# Designing an antibody Fv against a DUF3562 domain-containing protein

The target is a DUF3562 domain-containing protein from Thermomonosporaceae: MDTAAREKTAMNEVTARLMKAYGDTHGADEVAEAVSAIHHRFDGRPVRDFVPILVERDARRALSG

The starting Fv, numbered sequentially along its heavy (H:) and light (L:) chains, is: VH: QLQLQESGPGLVKPSETLTLTCTVSGGSNLLDFYVIVWIRQPPGKGLEWIGHISEGGYANYNPSLKSRVTVSVDTSKNQFSLKLNSVAATDTALYYCARLFLTDDAAGMDIWGQGTLVTVSS VL: QSALTQPASVSGSPGQSITISCTGTSSDVGLNDAVSWYQQHPGKAPELMIYKVSTRPSGVSDRFSGSKSGNTASLTISGLQAEDEADYYCSSITSSGVTVFGGGTKLTVL

Computed backbone of the complex, before any changes:
Amino acid sequence: MDTAAREKTAMNEVTARLMKAYGDTHGADEVAEAVSAIHHRFDGRPVRDFVPILVERDARRALSG
Amino acid sequence: QLQLQESGPGLVKPSETLTLTCTVSGGSNLLDFYVIVWIRQPPGKGLEWIGHISEGGYANYNPSLKSRVTVSVDTSKNQFSLKLNSVAATDTALYYCARLFLTDDAAGMDIWGQGTLVTVSS
Amino acid sequence: QSALTQPASVSGSPGQSITISCTGTSSDVGLNDAVSWYQQHPGKAPELMIYKVSTRPSGVSDRFSGSKSGNTASLTISGLQAEDEADYYCSSITSSGVTVFGGGTKLTVL
């Protein structure tokens, strides 16, 4: 299984869910920027499989406030 | 006070599909975004990870089981489900659900259900 | 999918210290600090004792400590008590996000 491809797909799905949940209140560009910025905080982590989960959690916190 | 409770059939015939439900109850609040893990333990043997799923639906699976297993979540009912297809006698085990405590740099299964025994027999 | 190697059993007397080893590879135990330890009494669900190699969750006695050197993690229990008699499992996460468990160690007190 290609972990990089799996992460890219998972991150696209995270972005789609957050667009649906917050796109009306924050705009699509703001949601995409938040997801991208938070995702980059995890660059260099040796275990990647939880990164999409952590990004979704943190993005929801940021977009809720 | 958070509690997890597994439920399911107890007895399943070979080649059929096993479906288990993990119901999350209690507690005033959780951390935001948690993960439910499915683990099994054959009688007298050790623990085997089956897979996990986040509240958002992001899942991962034990490679040896991936072709037969699906996990899912219904957040409106606080329920997580495990489906295991084409069961055999070797799938007889005590099945647990557990909450994965997950932070930026740590993970652990800190809350477990009591477990439910599933026997695969004709 | 590599199993982590634990001794099948360990024993000690009340008041003594014992150590349970958990040996894996560079791709699971050596890779990161994701080792956790679980205690399981007969007929009961496992309970988290240590995570992140050496961190105790709230409510776990400071008699339990964890460490790692190379590809081997260790759980040390000091001041052994009768209630420490249980099965102990180590666990870690591989580079592909797969959780693995050790085979378990039966601790007998006295």

Every structure and binding outcome here comes from prediction, and none has been measured.

## Candidate 1

H:Y58E + H:N60A gives a poorer predicted binder than the starting design. In CDR-H2, H:Y58 lies against target residues R6, A10, P52 and I53 (target residues carry no prefix) and hydrogen-bonds to R6, while H:N60 bonds to R6 and D49. Glutamate keeps only the I53 contact and pairs with R17, but sits near the like-charged E13. Alanine holds nothing. The new salt bridge apparently cannot repay these losses. The template, the best design so far, changes only upon a predicted improvement, so it stays.

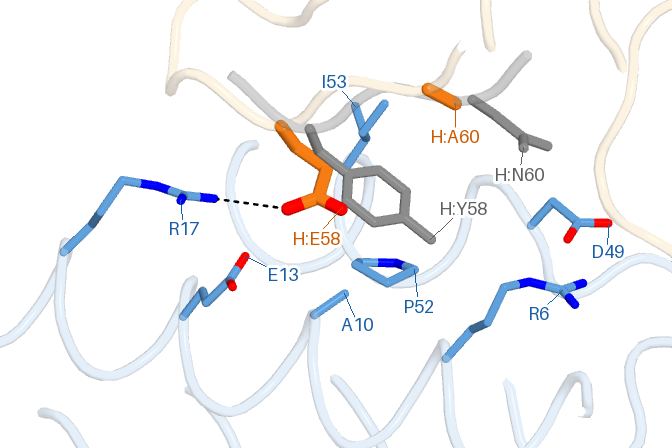
H:Y58E + H:N60A, with old side chains gray, new ones orange, and target residues including R6, E13, R17 and D49 blue. These views use one predicted model apiece and draw its polar contacts as dashes; some don't hold up in repeat predictions, and the text doesn't count them.

## Candidate 2

With H:F33I + H:S54R + H:G56F, predicted binding is greatly reduced. The H:F33 ring in CDR-H1 spans I53, E56, R57 and R60, whereas isoleucine finds no stable partner. H:R54 bonds to the D49 backbone and H:F56 rests on R17, yet H:Y58 loses P52 and I53. Two bulky additions may crowd CDR-H2, though that cannot be separated from removing the ring.

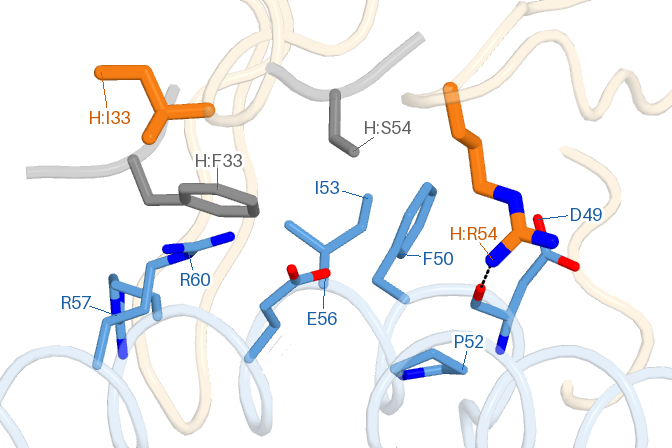
H:F33I and H:S54R beside target D49, I53, E56, R57 and R60.

## Candidate 3

H:S54M + H:A59W is predicted to bind far more weakly. Methionine touches I53 as serine did, but the backbone hydrogen bond from H:A59 to R6 disappears with tryptophan. Both H:Y58 and H:L102 also come away from I53, suggesting that the added bulk disturbs how the loops sit on this helix.

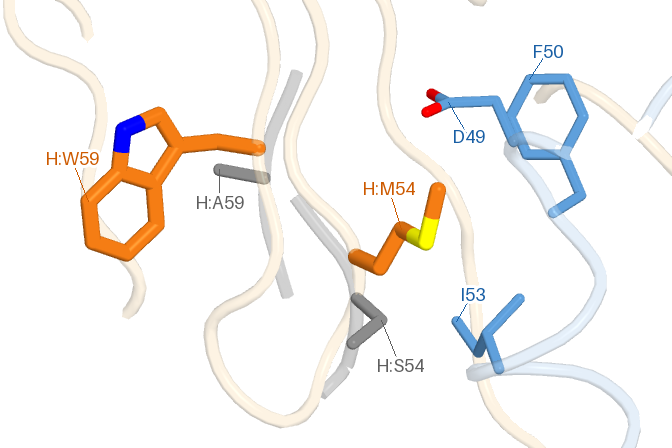
H:S54M + H:A59W with target D49, F50 and I53.

## Candidate 4

H:G56V + H:T103S improves predicted binding, and both substitutions enter the template. Valine trades glycine's backbone hydrogen bond to R17 for packing against that residue, and nearby H:Y58 gains a bond to the D49 backbone. In CDR-H3, H:S103 remains peripheral, as threonine was, while H:L102 loses L54. A compact branched side chain may steady CDR-H2, but neither substitution is tested alone.

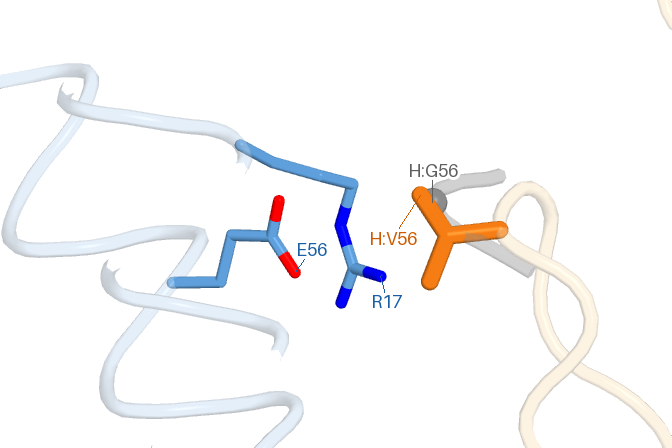
H:G56V near target R17 and E56.

## Candidate 5

The predicted effect of H:V35L + L:I93L is strongly negative. H:V35 in CDR-H1 touches I53, and L:I93 in CDR-L3 sits against V47 and F50. Neither leucine keeps a stable contact, and H:Y58 loses its bond to R6. Both substitutions preserve hydrophobicity, so this patch probably discriminates by shape, including where a side chain branches.

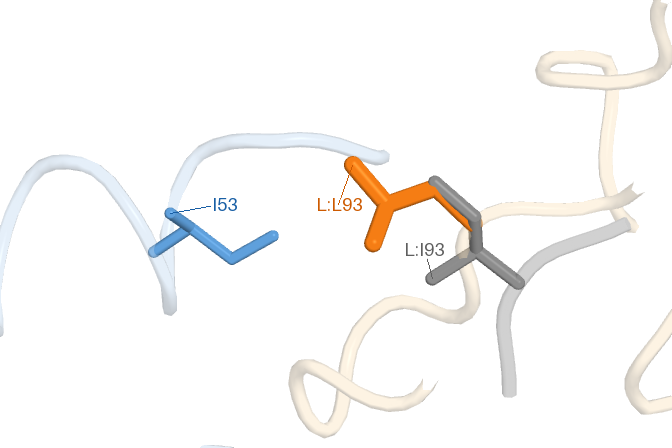
L:I93L and target I53, with the old binder superposed on the new pose.

## Candidate 6

H:H52V + H:A59W makes a much poorer predicted binder. The H:H52 ring in CDR-H2 meets F50, which the shorter valine fails to reach. H:W59 again lacks the backbone bond to R6, and H:Y58 stops packing against that arginine. Seeing the bond vanish twice casts suspicion on tryptophan, although it has a companion substitution each time.

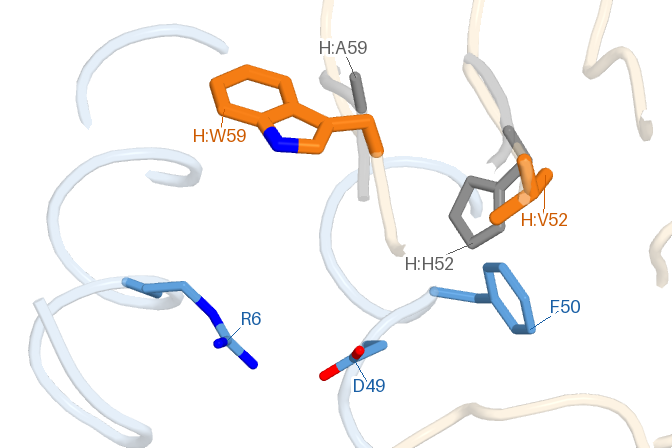
H:H52V + H:A59W alongside target R6, D49 and F50.

## Candidate 7

H:V56D + H:A59T is predicted to be very harmful. Aspartate stays against R17 and adds a salt bridge, but also approaches the target's E56. Threonine preserves the backbone bond to R6, while H:Y58 loses hydrogen bonds to R6 and D49. Charge repulsion and a loosened tyrosine plausibly outweigh the new ion pair.

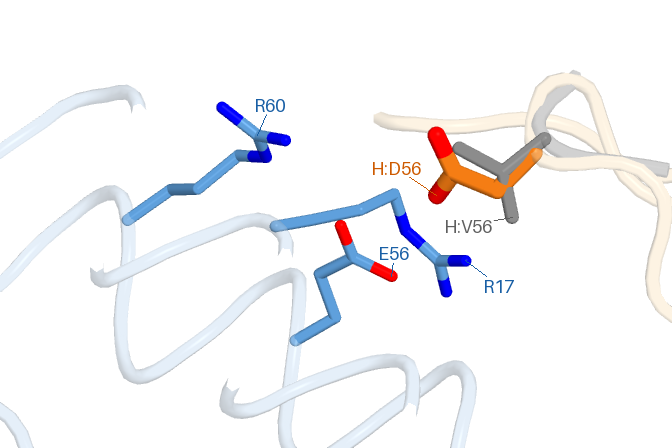
H:V56D among target R17, E56 and R60.

## Candidate 8

H:F33E + H:Y58W leaves predicted binding essentially unchanged, so the template stays. Glutamate exchanges the phenylalanine's packing on E56, R57 and R60 for a salt bridge to R61. Tryptophan retains contact with R6, A10 and I53 and the bond to the D49 backbone, though not tyrosine's other hydrogen bonds. Another aromatic ring seems able to fill this site, unless opposing effects are cancelling.

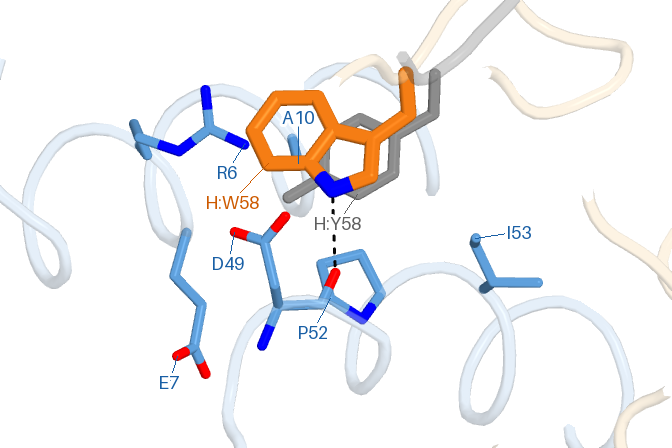
H:Y58W with target R6, A10, D49, P52 and I53.

## Candidate 9

H:A59P + L:A34L + L:I93F is predicted to bind more tightly and becomes the template. In CDR-L1, L:L34 reaches V47 and F50 where alanine had no stable contact, and L:F93 covers the same pair as isoleucine did. L:S95 gains hydrogen bonds to the backbones of P46 and D49. Proline keeps the backbone bond to R6, as its carbonyl can still accept one.

Meanwhile, H:F33 releases E56 and R60, and H:H52 leaves F50. Fuller light-chain coverage of the hydrophobic patch is a reasonable explanation for the gain, but the three substitutions share the credit.

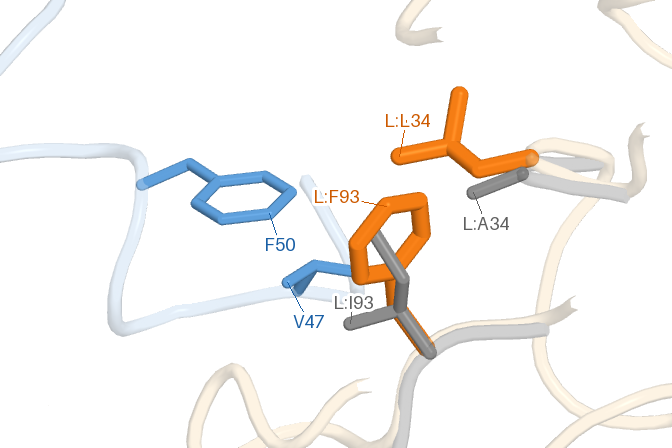
L:I93F and L:A34L at target V47 and F50.

## Candidate 10

H:V56Q + H:Y58F is predicted to be harmless but offers no clear gain, and is not kept. Glutamine holds E56 and lets go of R17. Phenylalanine reproduces tyrosine's packing against R6, A10, D49, P52 and I53 without the hydrogen bonds to R6 and D49. This suggests that the ring matters more than its hydroxyl.

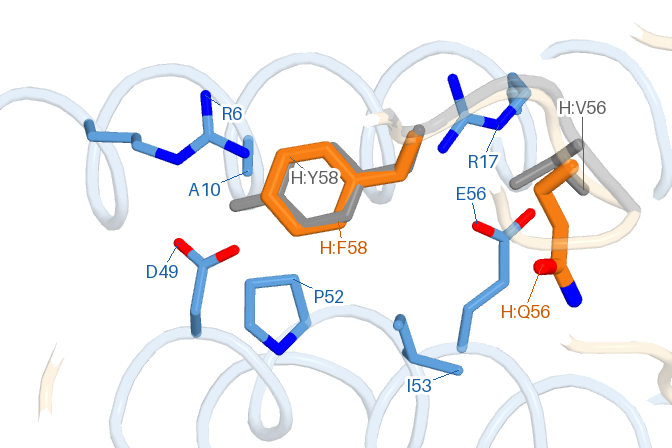
H:V56Q + H:Y58F near target R6, A10, R17, D49, I53 and E56.

## Candidate 11

H:Y58K + L:S96N sharply reduces predicted binding. Lysine forms a salt bridge with E13 but abandons all the tyrosine's contacts, and H:P59 loses its bond to R6. In CDR-L3, asparagine bonds to T3, which serine only grazed. These polar gains seem a poor exchange for a broad aromatic surface.

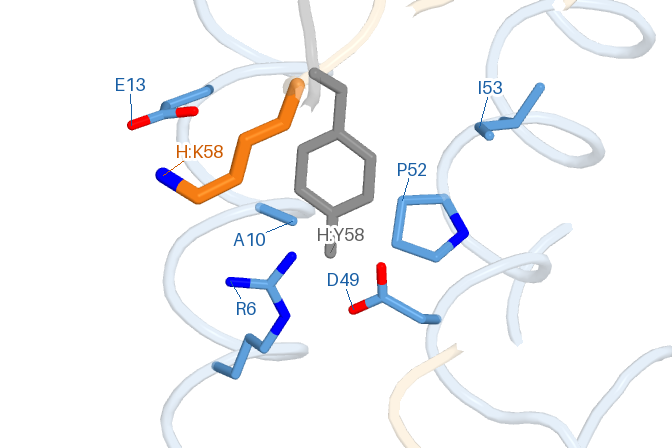
H:Y58K with target R6, A10, E13, D49 and I53.

## Candidate 12

For H:L31V + H:D104I + L:T94P, the predicted effect is strongly negative. H:D104 in CDR-H3 touches F42, makes a backbone hydrogen bond to R45 and pairs with R57, albeit close to D58. Isoleucine packs against F42 and R45 but loses both polar links. H:V31 picks up R61 in place of a glancing contact with R57, and L:P94 stays marginal near V47. Removing an acid from between arginines is a likely cost, although H:Y58 also loses R6.

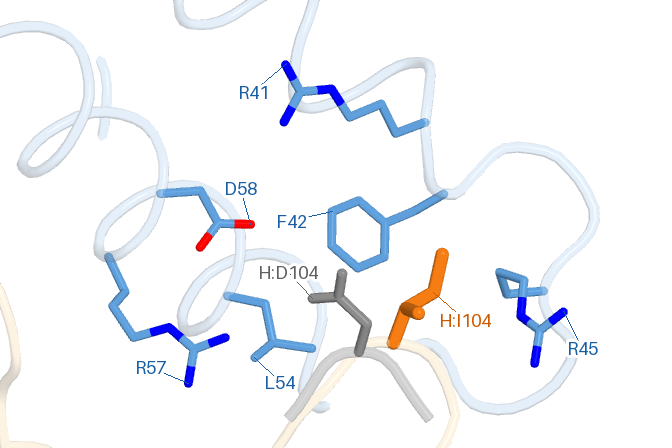
H:D104I among target F42, R45, R57 and D58.

## Candidate 13

H:I36W + L:N32S yields a better predicted binder, and the template takes both substitutions. Neither H:I36 nor H:W36 makes a stable target contact. In CDR-L1, serine keeps asparagine's contact with P46 and gives up V47. Elsewhere H:F33 gains a backbone bond to R57, while H:L100 eases off F50. The contacts do not readily explain this gain.

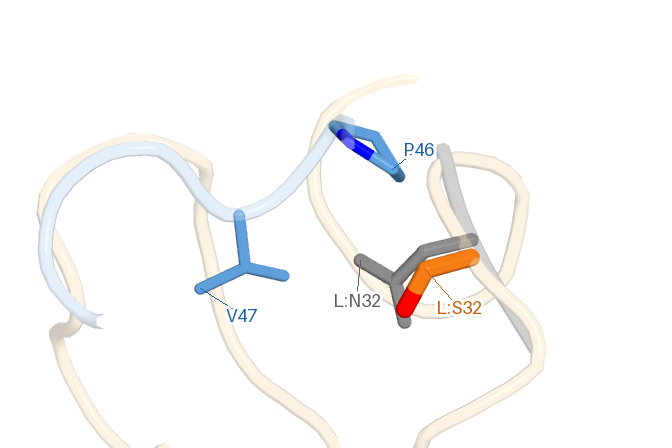
L:N32S beside target P46 and V47.

## Candidate 14

H:Y58E + H:N60S + L:L31Y is predicted to bind much more weakly. Glutamate merely brushes R6 in place of the tyrosine's extensive contacts, serine drops the H:N60 bond to D49, and H:P59 loses R6. In CDR-L1, L:Y31 keeps P46, bonds to its backbone and adds V47. That local gain apparently cannot offset the loosening of CDR-H2.

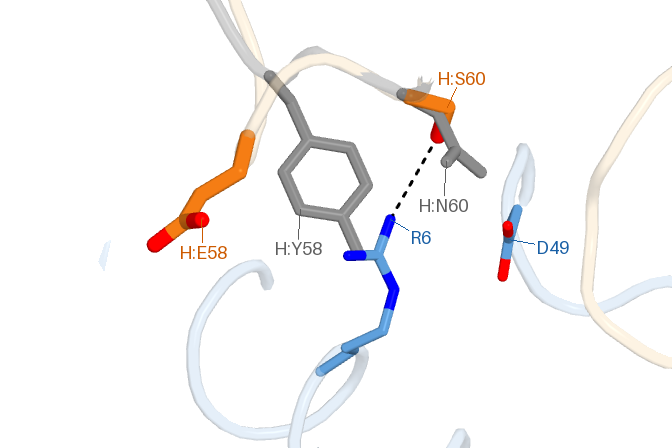
H:Y58E and H:N60S near target R6 and D49, with the old binder overlaid on the new pose.

## Candidate 15

L:F93L + L:S96K is a far poorer predicted binder. Leucine retains F50 but loses V47, while lysine, like the serine before it, hardly engages the target. H:Y58 also loses its bond to R6. Both candidates containing L:L93 lack its contact with V47, so spanning V47 and F50 together may be important.

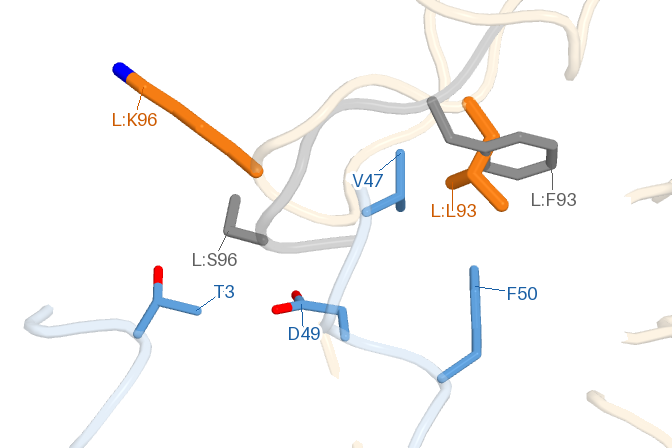
L:F93L + L:S96K with target T3, V47, D49 and F50.

## Candidate 16

Predicted binding is reduced by H:Y34F + H:L100N. The backbone bond from H:Y34 in CDR-H1 to R57 disappears, presumably through a loop shift, since the deleted hydroxyl does not make that bond. In CDR-H3, asparagine loses leucine's faint contact with F50. A polar amide may be ill suited to the edge of this hydrophobic patch.

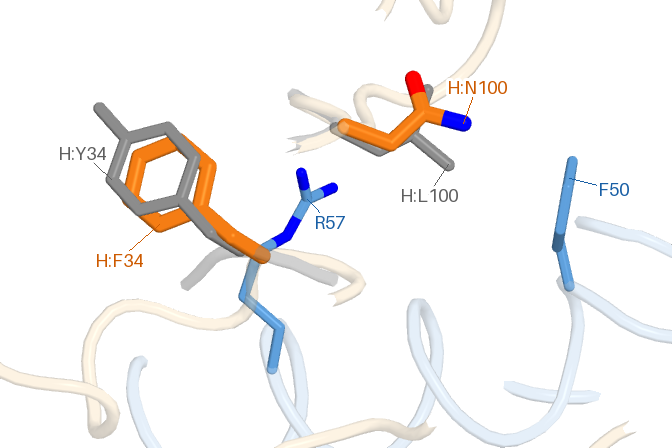
H:Y34F + H:L100N near target F50 and R57.

## Candidate 17

H:Y34L + H:D104G + L:L31Y is predicted to be very harmful. Leucine packs against R57 but lacks the tyrosine's backbone bond. Glycine gives up the aspartate's contact with F42, along with its backbone bond and salt bridge, both to R45 in this template. L:Y31 contacts V47 instead of P46, and H:D32 gains a salt bridge to R61. The result again suggests a role for H:D104, without isolating it.

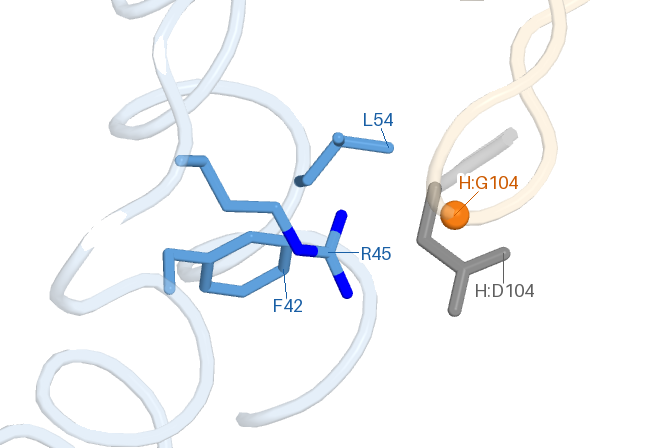
H:D104G beside target F42, R45 and L54.

## The final design

Candidate 13 is the best overall and a far better predicted binder than the start, with a confidently modelled interface. It carries H:I36W + H:G56V + H:A59P + H:T103S + L:N32S + L:A34L + L:I93F.

Its sequence is: VH: QLQLQESGPGLVKPSETLTLTCTVSGGSNLLDFYVWVWIRQPPGKGLEWIGHISEVGYPNYNPSLKSRVTVSVDTSKNQFSLKLNSVAATDTALYYCARLFLSDDAAGMDIWGQGTLVTVSS VL: QSALTQPASVSGSPGQSITISCTGTSSDVGLSDLVSWYQQHPGKAPELMIYKVSTRPSGVSDRFSGSKSGNTASLTISGLQAEDEADYYCSSFTSSGVTVFGGGTKLTVL

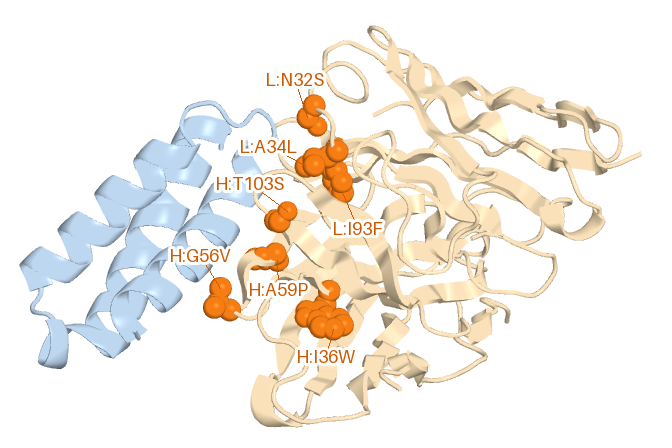
The final complex, with the target pale blue, the binder pale orange and side chains that differ from the start as orange spheres.

## What this target wants from a binder

Because substitutions always come in groups, preferences at single positions are inferences. Most consistently, the predictions favor an aromatic ring at H:58 against R6, A10 and I53. Tyrosine, phenylalanine and tryptophan all appear acceptable. Around it, they favor valine at H:56, with glutamine tolerated, proline at H:59 with its backbone bonded to R6, and asparagine at H:60 bonded to D49.

Over V47 and F50, they favor well-fitted hydrophobic side chains, namely L:L34 and L:F93, with L:S95 bonding to the adjacent target backbone. H:L102, never varied, covers F50, I53 and L54. The arginines R45 and R57 appear best served by an aspartate at H:104 and backbone hydrogen bonds from CDR-H1 and CDR-H3.

The predictions disfavor designs with a charge at H:58, aspartate at H:56, long side chains at H:54, tryptophan at H:59, leucine at L:93 or no acid at H:104. On this surface, a new salt bridge does not improve predicted binding when established packing is lost along with it.